# Side-chain swaps in an antibody Fv against a bacterial PadR family transcription regulator

The target, a PadR family regulator: MDTKNDKWHTQLRKGTFELAILLLLKNDAMYGYQITKKLQEDSSFPIADGSIYPILRRMSANGWIGSFKEEHEGRSRKYYYLTDAGKEISEDRWNEFLTVYSFLNNLQAGGE

The starting Fv: VH: EVTLKESGPALVKPTQTLTLTCTFSGFSLSGSSTIVGWIRQPPGKALEWLANIIGLIRKYYNPSLKNRLTISKDTSKNQVVLTMTNMDPVDTATYYCARRADGYIAVWGQGTMVTVSS VL: DIQMTQSPSSLSASVGDRVTITCLASEDIDNQLAWYQQKPGKAPKLLIYAASNLQSGVPSRFSGSGSGTDYTLTISSLQPEDFATYYCQQYETAIHTFGGGTKVEIK

Predicted complex (target, then binder):
């Protein structure tokens, strides 16, 4: 089994899935299926149905997202929203991503 | 450094509509999913939650009062507004605005006393 | 919505006493519970969030415990500034519910 190609794709996406979720929650609360569908609209972040919930649990345990239950017509949905800590980590990780991008872009362009 | 300040009338007559405004400083309501709400406390009595707004459109109300309450967010003025119709003397209370941080109320306004009487 | 039953409604205690206040939720609230302290004429102040986490700047004599439906606030050695009213609040659902309050008075 060739693990080099799978490892590259996985590693590139692994840290950026959390950032993508933080950015989606920037302006509104969303439930897990809604987040999944939003990520699936962008081919850069393929995710299977149901695969988001371990990621959401980790982010909640870190204190970056909060949640609340909403009952509607006998059904309960869990909505997620950005905490103050989550907003801060989102801004920090976005800036770090830009720093990494800028360094790599300089190398690819031949550096000055 | 986030602060909340309630403003509105100190005296309202029975049957009138109360409008309260919560103005934020040190925090922008634009581009935020932060939960903002209102709580009241009649003199000598317990805290009673009234309403929350989440983001721009998600609104939740105390079920016993939901026909009388409207909450809205005006991001251009950095304000949250509560309207309560058909005021009665039993609605005499201190009204607080509050912001949730990390799932609980971390920031309370100072409160504004509203008396409902003839 | 979730009902919060807080007990006792009032208690009398002396400086140095251990004080325990309880909140019972009508359904599991998964530790999404806060405790507030309120002194007369003032807005409430957060003491504890997520059932057991002490808010920054709150003295270590305050602690929270419990899980599921049963939650407790403990003051290990009551101080003069602790005579106040205490409220629990669940935030598991979008409809926040407060307990009825517990007034802690000087004996």
């Amino acid at each position: 089994m060739d693990t080099k190609n799978d490892k590259w794709h996985t590693q590139l996406r692994k840290g950026t899935f959390e950032l993508a979720i933080l950015l989606l929650l920037k302006n509104d609360a969303m439930y897990g299926y809604q987040i999944t569908k939003k990520l699936q609209e962008d081919s850069s972040f393929p995710i299977a149905d149901g695969s988001i919930y371990p990621i959401l649990r980790r982010m909640s345990a870190n204190g970056w997202i909060g949640s609340f239950k909403e009952e509607h017509e006998g059904r309960s949905r869990k909505y997620y929203y950005l905490t103050d800590a989550g907003k801060e980590i989102s801004e920090d990780r976005w800036n770090e991503f830009l720093t990494v991008y800028s360094f790599l872009n300089n190398l690819q362009a031949g550096g000055e | 450094e986030v602060t909340l300040k309630e403003s509105g009338p100190a005296l309202v007559k029975p049957t009138q509509t109360l409008t309260l405004t919560c103005t934020f400083s040190g925090f922008s309501l634009s581009g935020s999913s932060t939960i903002v709400g209102w709580i009241r406390q009649p003199p000598g009595k317990a805290l009673e939650w009234l309403a929350n707004i989440i983001g721009l459109i998600r609104k939740y109300y105390n079920p016993s009062l939901k026909n009388r309450l409207t909450i809205s967010k005006d991001t251009s003025k950095n304000q949250v507004v509560l309207t309560m119709t058909n005021m009665d003397p039993v609605d005499t209370a201190t009204y607080y605005c509050a912001r949730r941080a990390d799932g609980y109320i971390a920031v309370w306004g100072q409160g504004t006393m509203v008396t409902v009487s003839s | 919505d979730i009902q919060m039953t807080q007990s006792p409604s009032s208690l009398s205690a002396s400086v140095g006493d251990r004080v325990t206040i309880t909140c019972l939720a009508s359904e599991d609230i998964d530790n999404q519970l806060a405790w507030y302290q309120q002194k007369p004429g003032k807005a409430p102040k957060l003491l504890i969030y997520a059932a057991s986490n002490l808010q920054s700047g709150v003295p270590s004599r305050f602690s929270g415990s419990g899980s599921g439906t049963d939650y407790t606030l403990t003051i290990s050695s009551l101080q003069p500034e602790d005579f106040a009213t205490y409220y629990c609040q669940q935030y598991e659902t979008a409809i926040h519910t407060f307990g009825g309050g517990t007034k802690v008075e000087i004996k």

All structures and binding effects described here were inferred by computation, not observed. Residues are numbered sequentially along each chain, without an antibody numbering scheme.

The target site centred on strands bearing the aromatics F68, Y79 and Y81, bordered by acidic D28, E70 and D84 and basic K69, K78 and K87. In the starting Fv, heavy-chain I35 and I54 lay against target Y81 and F68, respectively. Salt bridges joined heavy-chain R58 to target D28, heavy-chain R99 to target D84, and light-chain E92 to target K69. Each trial was built on and compared with the best design so far, called the working design.

## Trial 1: heavy-chain S32P/V36A/D102L

Given heavy-chain S32P/V36A/D102L, the Fv was predicted to bind far worse. S32 had grazed target K26 and N27, V36 had made no stable contact, and D102 had rested against target T83. The variant could not be placed reliably, so a loop strained by proline and a domain loosened by alanine remained only possible explanations.

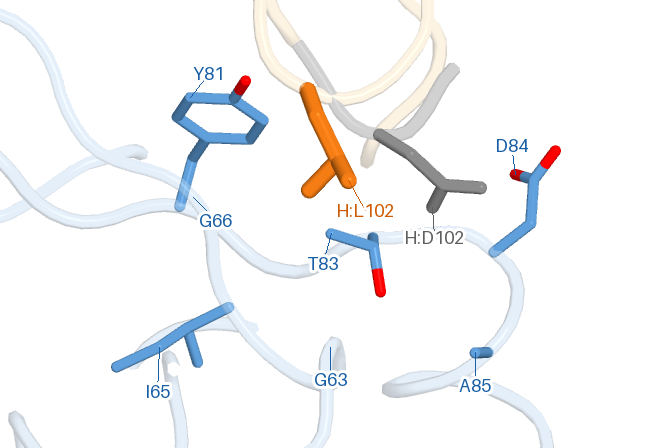
Heavy-chain D102L near target Y81, T83 and D84, with the old side chain gray, the new one orange and target residues blue. Here and below, any dashes link polar atoms that lie close in one sampled model; the text goes by what most predictions agree on, which may be fewer bonds.

## Trial 2: heavy-chain S32G/D102N

Under heavy-chain S32G/D102N, the modelled interaction was essentially unaffected, and the swaps were not adopted. G32 only skimmed the target, as serine had, and N102 kept the packing against target T83. Asparagine resembles aspartate in shape, which suggested that the charge was dispensable here.

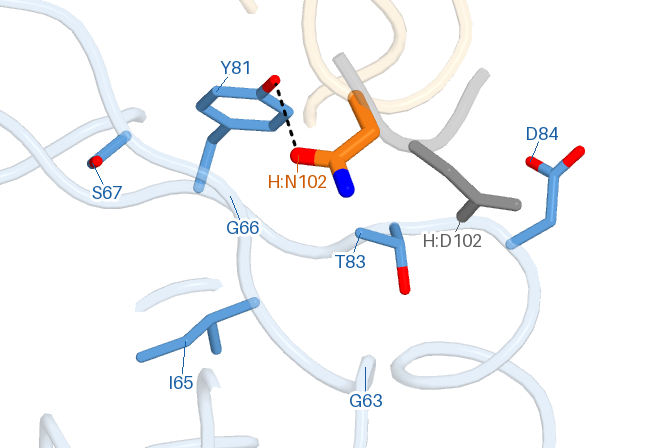
Heavy-chain D102N beside target Y81, T83 and D84.

## Trial 3: heavy-chain T34V/R100L

When heavy-chain T34V/R100L was introduced, predicted binding declined. T34 had brushed target D84, and R100 had hydrogen-bonded to target Y81. Neither new side chain can form hydrogen bonds, a plausible cost, although no dependable complex emerged to confirm it.

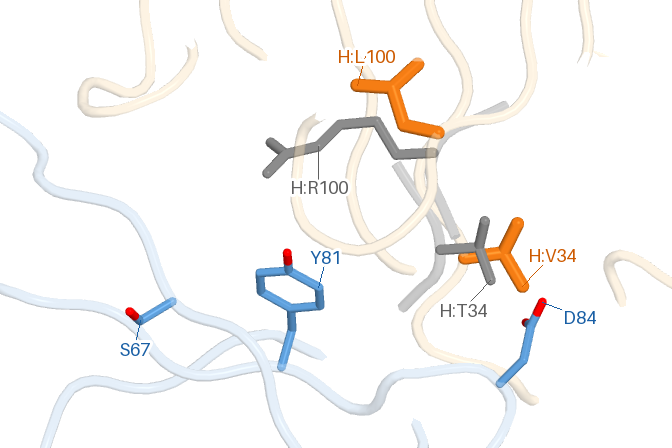
Heavy-chain T34V/R100L with target S67, Y81 and D84.

## Trial 4: heavy-chain G55S/R58K/D102S

Predicted affinity for heavy-chain G55S/R58K/D102S stayed about the same, leaving the working design unchanged. K58 packed against target A29 and Y79 but lacked arginine's salt bridge to target D28 and its bond to the target A29 backbone. S55 gained a hydrogen bond to target D28, perhaps compensating. S102 traded packing against target T83 for a backbone hydrogen bond to target Y81.

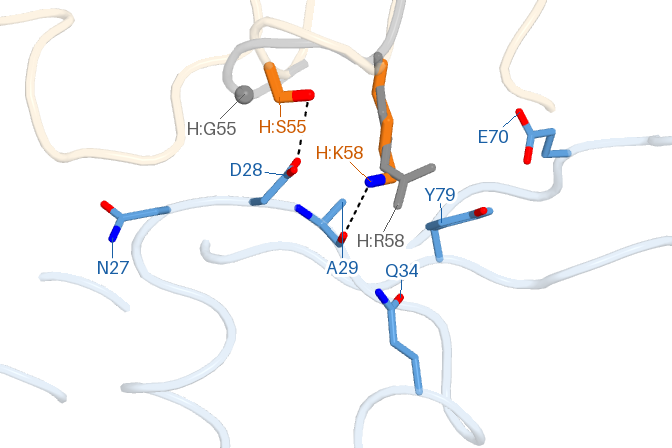
Heavy-chain G55S/R58K with target D28, A29 and Y79.

## Trial 5: heavy-chain G31S/R100L/D102Y

Heavy-chain G31S/R100L/D102Y behaved in the prediction as a severely compromised binder. G31 had been marginal to the site, but leucine removed the R100 side chain that bonded to target Y81, and tyrosine added bulk where D102 met target T83. With no trustworthy complex, the cause stayed unresolved.

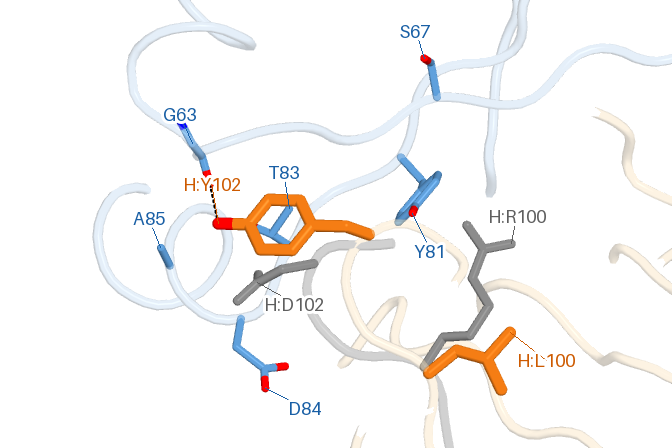
Heavy-chain R100L/D102Y near target Y81, T83 and D84.

## Trial 6: heavy-chain I54E/R58Q/D102R

Heavy-chain I54E/R58Q/D102R seemed to diminish computed affinity sharply. The swaps put a charge where I54 had touched target F68, neutralised the partner of target D28, and reversed the charge beside target T83. Burying a charge against a nonpolar ring is usually costly, but the variant's placement was too uncertain to single that out.

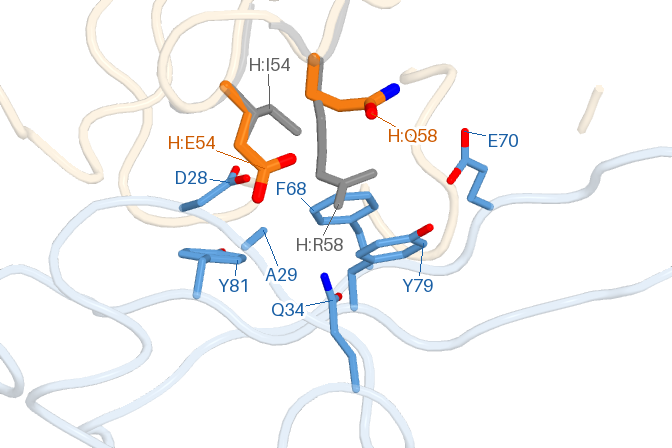
Heavy-chain I54E/R58Q overlaid on the earlier design's pose, with target D28, F68 and Y79.

## Trial 7: heavy-chain G31Y/S32N/R58P

With heavy-chain G31Y/S32N/R58P, the Fv was expected to bind much worse. G31 and S32 had only brushed target K26 and N27, whereas R58 had engaged target D28, A29 and Y79. Proline lacks arginine's reach and charge and may also have distorted the backbone, though no clear binding geometry emerged.

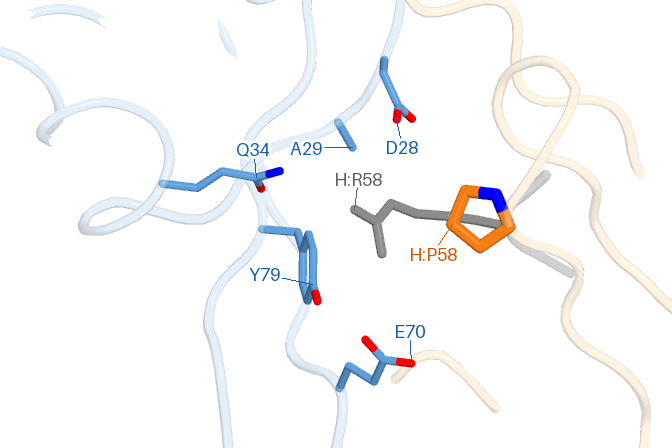
Heavy-chain R58P overlaid on the earlier design's pose, with target D28, A29 and Y79.

## Trial 8: heavy-chain I54L and light-chain A94M

Under heavy-chain I54L with light-chain A94M, the predicted interaction was favoured, and both swaps entered the working design. Heavy-chain L54 kept contact with target F68 and also reached target Y81. Light-chain M94 still lay against target F68, though without alanine's backbone hydrogen bond to target K69. Elsewhere, heavy-chain T34 gained a hydrogen bond to target D84, and heavy-chain R58 settled against target A29. A closer nonpolar fit over the aromatics was a likely explanation, but neither swap was tested alone.

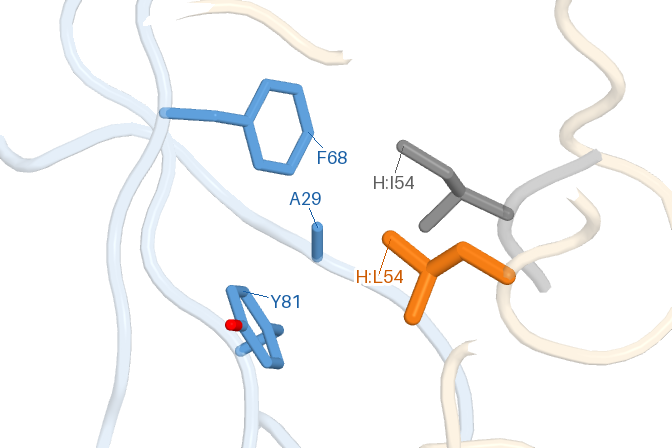
Heavy-chain I54L with target A29, F68 and Y81.

## Trial 9: heavy-chain F27L/S33G/L54D

When heavy-chain F27L/S33G/L54D was introduced, modelled binding fell steeply. F27 had leaned on target D84, S33 had made only glancing contacts, and L54 had covered target F68 and Y81. No reliable complex resulted. As in trial 6, an acid at position 54 probably suited the aromatic patch poorly.

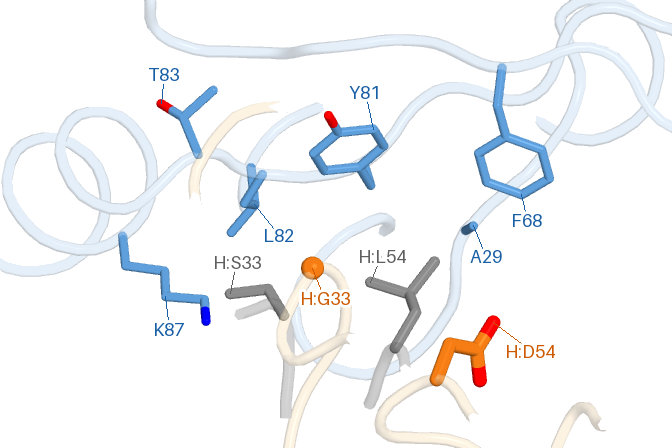
Heavy-chain S33G/L54D near target F68, Y81 and L82.

## Trial 10: light-chain Q32T/M94Y

Predicted affinity for light-chain Q32T/M94Y went down markedly. Q32 had hydrogen-bonded to the backbone of target S67, and M94 had sat against target F68. Threonine may have been too short, or tyrosine too bulky and rigid; the uncertain structure could not distinguish these possibilities.

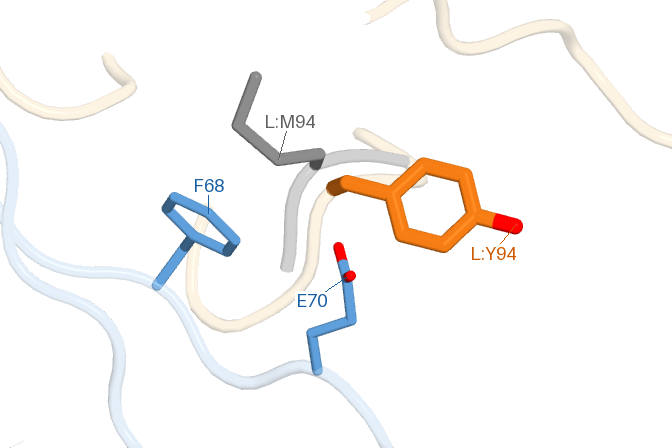
Light-chain M94Y overlaid on the earlier design's pose, with target F68 and E70.

## Trial 11: heavy-chain R58F/R99Y

Heavy-chain R58F/R99Y was modelled as a far weaker binder. In the working design, R58 formed salt bridges with target D28 and E70 and bonded to the target A29 backbone. F58 retained only the packing against target A29 and Y79. Y99 replaced a salt bridge to target D84 with a hydrogen bond. Neutral rings apparently could not stand in for positive charges facing these acids.

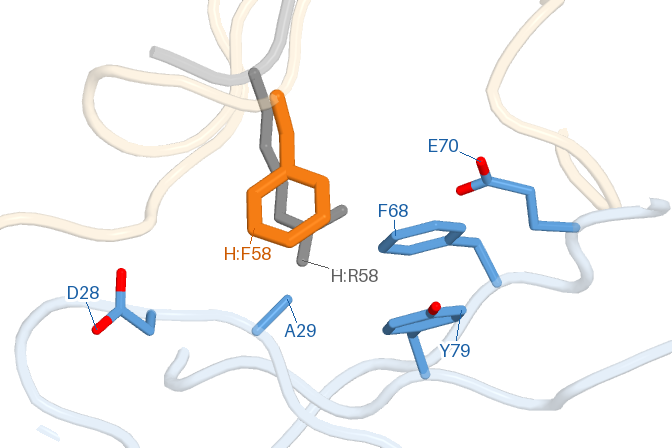
Heavy-chain R58F with target D28, A29, E70 and Y79.

## Trial 12: heavy-chain R58L/A101V and light-chain M94L

Heavy-chain R58L/A101V with light-chain M94L appeared to reduce predicted affinity greatly. Heavy-chain L58 had no charge to offer target D28 and E70, a plausible cost. Heavy-chain A101 had scarcely met target D84, while light-chain M94 had contacted target F68. The new contacts could not be established.

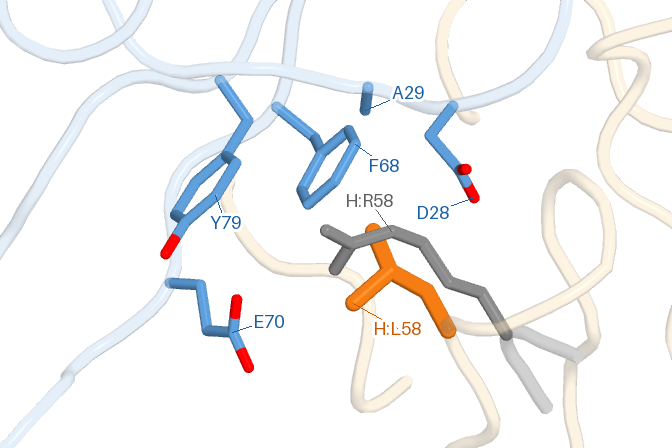
Heavy-chain R58L with target D28, E70 and Y79.

## Trial 13: heavy-chain F27E/G31L/Y60K

Given heavy-chain F27E/G31L/Y60K, the Fv was predicted to bind far worse. K60 formed a salt bridge with target E70 in place of tyrosine's hydrogen bond. However, E27 lost phenylalanine's packing against target D84, T34 lost its bond to that same residue, and L31 found no lasting partner. Disruption of this first heavy-chain loop may have outweighed the new bridge and an added contact between L54 and target A29.

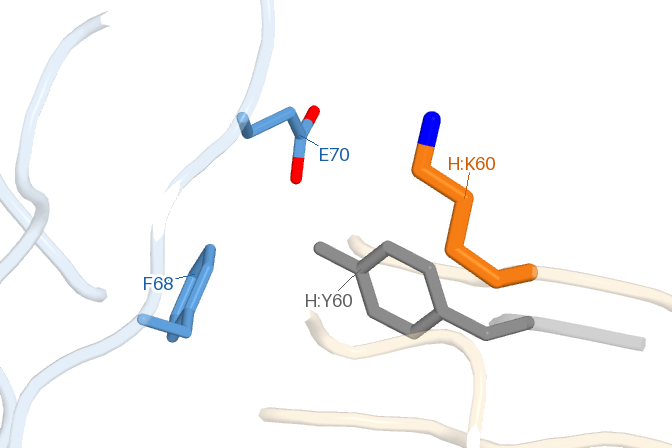
Heavy-chain Y60K beside target F68 and E70.

## Trial 14: heavy-chain S32G/D102N and light-chain E92D

Under heavy-chain S32G/D102N with light-chain E92D, the computed interaction was favoured, and all three swaps were carried forward. Heavy-chain G32 came to graze target K26, and heavy-chain N102 turned a by then faint contact with target T83 into packing. Light-chain D92 preserved glutamate's salt bridge, packing and backbone bond with target K69, while the backbone of light-chain D28 gained a hydrogen bond to that lysine.

The shorter acid may have drawn the lysine closer to the light chain. The heavy-chain pair had been neutral in trial 2, but on a different background, so E92D was not strictly isolated.

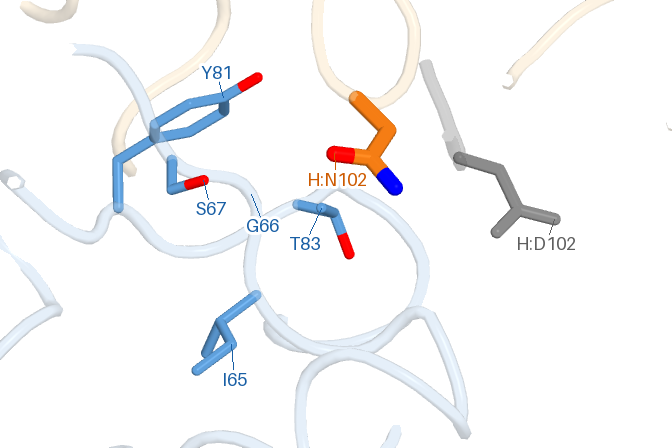
Heavy-chain D102N near target Y81 and T83, with the old binder overlaid on the new pose.

## Trial 15: heavy-chain S30W/S33W and light-chain D92Q

When heavy-chain S30W/S33W and light-chain D92Q were introduced, predicted binding declined. Heavy-chain W30 lost a backbone bond to target K87. Heavy-chain W33 packed against target K26 and L82, its hydrogen bond moving from the backbone of target L25 to that of K26.

Light-chain Q92 still touched target K69 but formed no salt bridge. Light-chain E27 and D28 also lost their links to that lysine, as did light-chain D30 to target K78, suggesting an interdependent polar network.

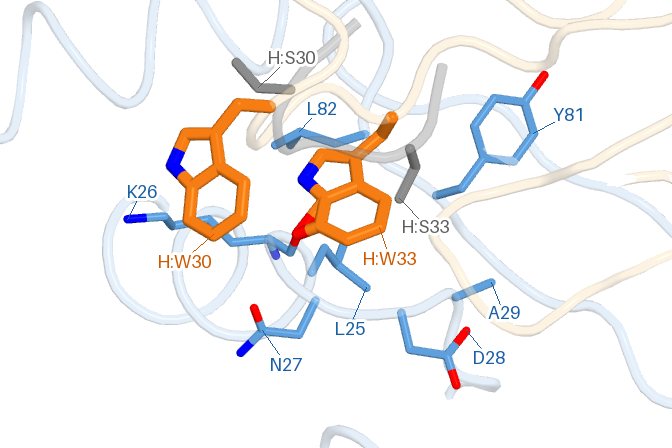
Heavy-chain S30W/S33W with target L25, K26 and L82.

## Trial 16: light-chain N53S/D92I

Predicted affinity for light-chain N53S/D92I went down. Position 53 had no persistent target contact before or after. I92 kept the backbone bond and packing with target K69, but the salt bridge vanished, along with the same links from light-chain E27, D28 and D30. This pointed more directly to a need for negative charge at position 92.

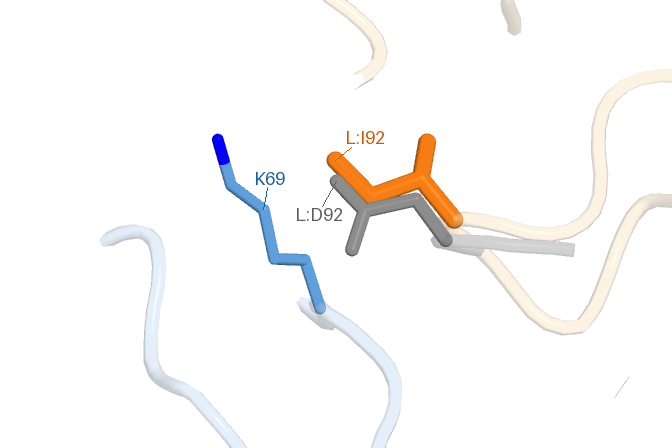
Light-chain D92I beside target K69.

## Trial 17: heavy-chain G32P/S33T and light-chain D92I

Heavy-chain G32P/S33T with light-chain D92I behaved as a poorer binder in the prediction. Heavy-chain P32 gained packing against target N27, and heavy-chain T33 bonded to the backbone of target L82 instead of L25. These contacts apparently did not offset the renewed loss of the light-chain network around target K69 and K78.

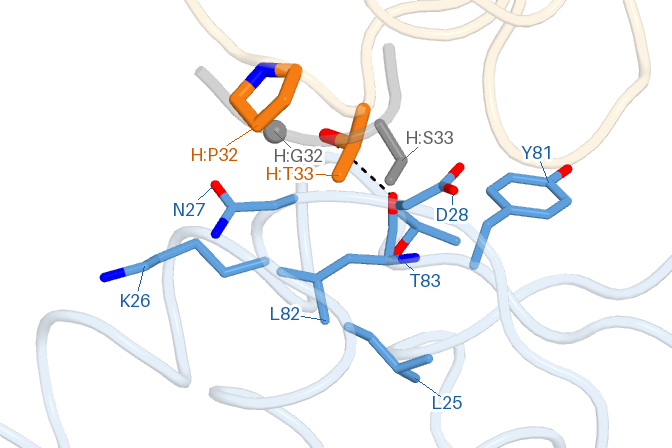
Heavy-chain G32P/S33T with target L25, N27 and L82.

## Trial 18: heavy-chain G31D/I57R/R100P

Heavy-chain G31D/I57R/R100P seemed to enhance predicted affinity, and the swaps were kept. D31 formed a salt bridge with target K87, which glycine had merely brushed. I57 had skimmed target D28, whereas R57 held no stable contact. R100 had already lost its bond to target Y81, so proline sacrificed no direct interaction. The new bridge was the most visible explanation, though its share was not isolated.

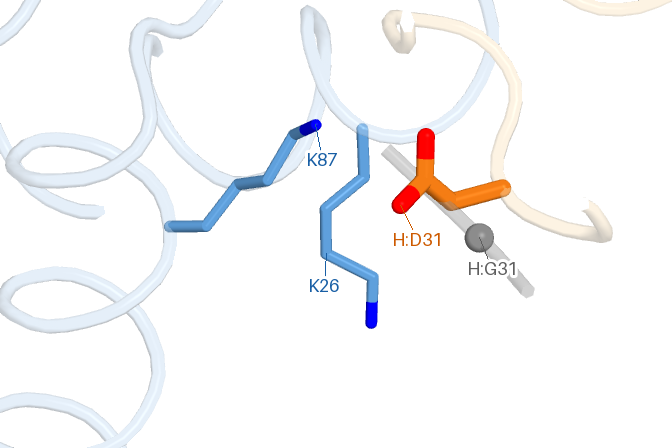
Heavy-chain G31D with target K26 and K87.

## The final design

The best design combined heavy-chain G31D/S32G/I54L/I57R/R100P/D102N with light-chain E92D/A94M. It was predicted to bind far better than the start, through a confidently modelled interface.

Its sequence: VH: EVTLKESGPALVKPTQTLTLTCTFSGFSLSDGSTIVGWIRQPPGKALEWLANILGLRRKYYNPSLKNRLTISKDTSKNQVVLTMTNMDPVDTATYYCARPANGYIAVWGQGTMVTVSS VL: DIQMTQSPSSLSASVGDRVTITCLASEDIDNQLAWYQQKPGKAPKLLIYAASNLQSGVPSRFSGSGSGTDYTLTISSLQPEDFATYYCQQYDTMIHTFGGGTKVEIK

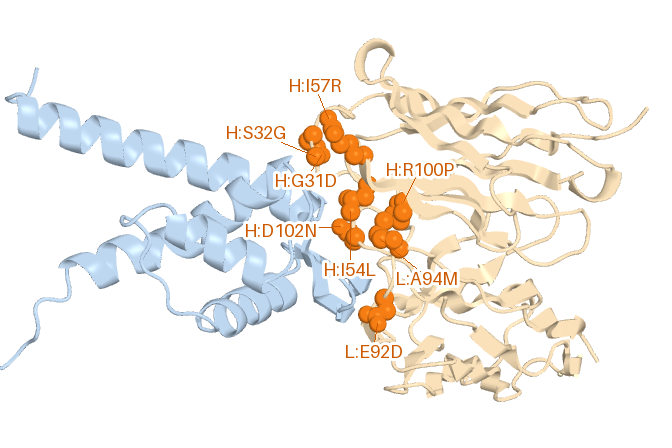
The final complex, with the target pale blue, the binder pale orange and side chains that differ from the start as orange spheres.

## What this target wants from a binder

The predictions favoured a nonpolar centre, with heavy-chain I35 against target Y81, and heavy-chain L54 and light-chain M94 against target F68.

Around it, they favoured complementary charges. Heavy-chain R58 paired with target D28 and E70 while lying along target Y79, and heavy-chain R99 paired with target D84. Acids met the lysines: light-chain D92 and E27 at target K69, light-chain D30 at target K78, and heavy-chain D31 at target K87. Hydrogen bonds from heavy-chain Y60 to target E70 and from light-chain Q32 to target S67 added to this rim, and small polar side chains were accepted at heavy-chain 102.

Because swaps came in groups, the warnings are inferences. The predictions argued against acids at heavy-chain 54, large side chains at heavy-chain 102, and uncharged residues at heavy-chain 58 or light-chain 92, even where those residues preserved the packing.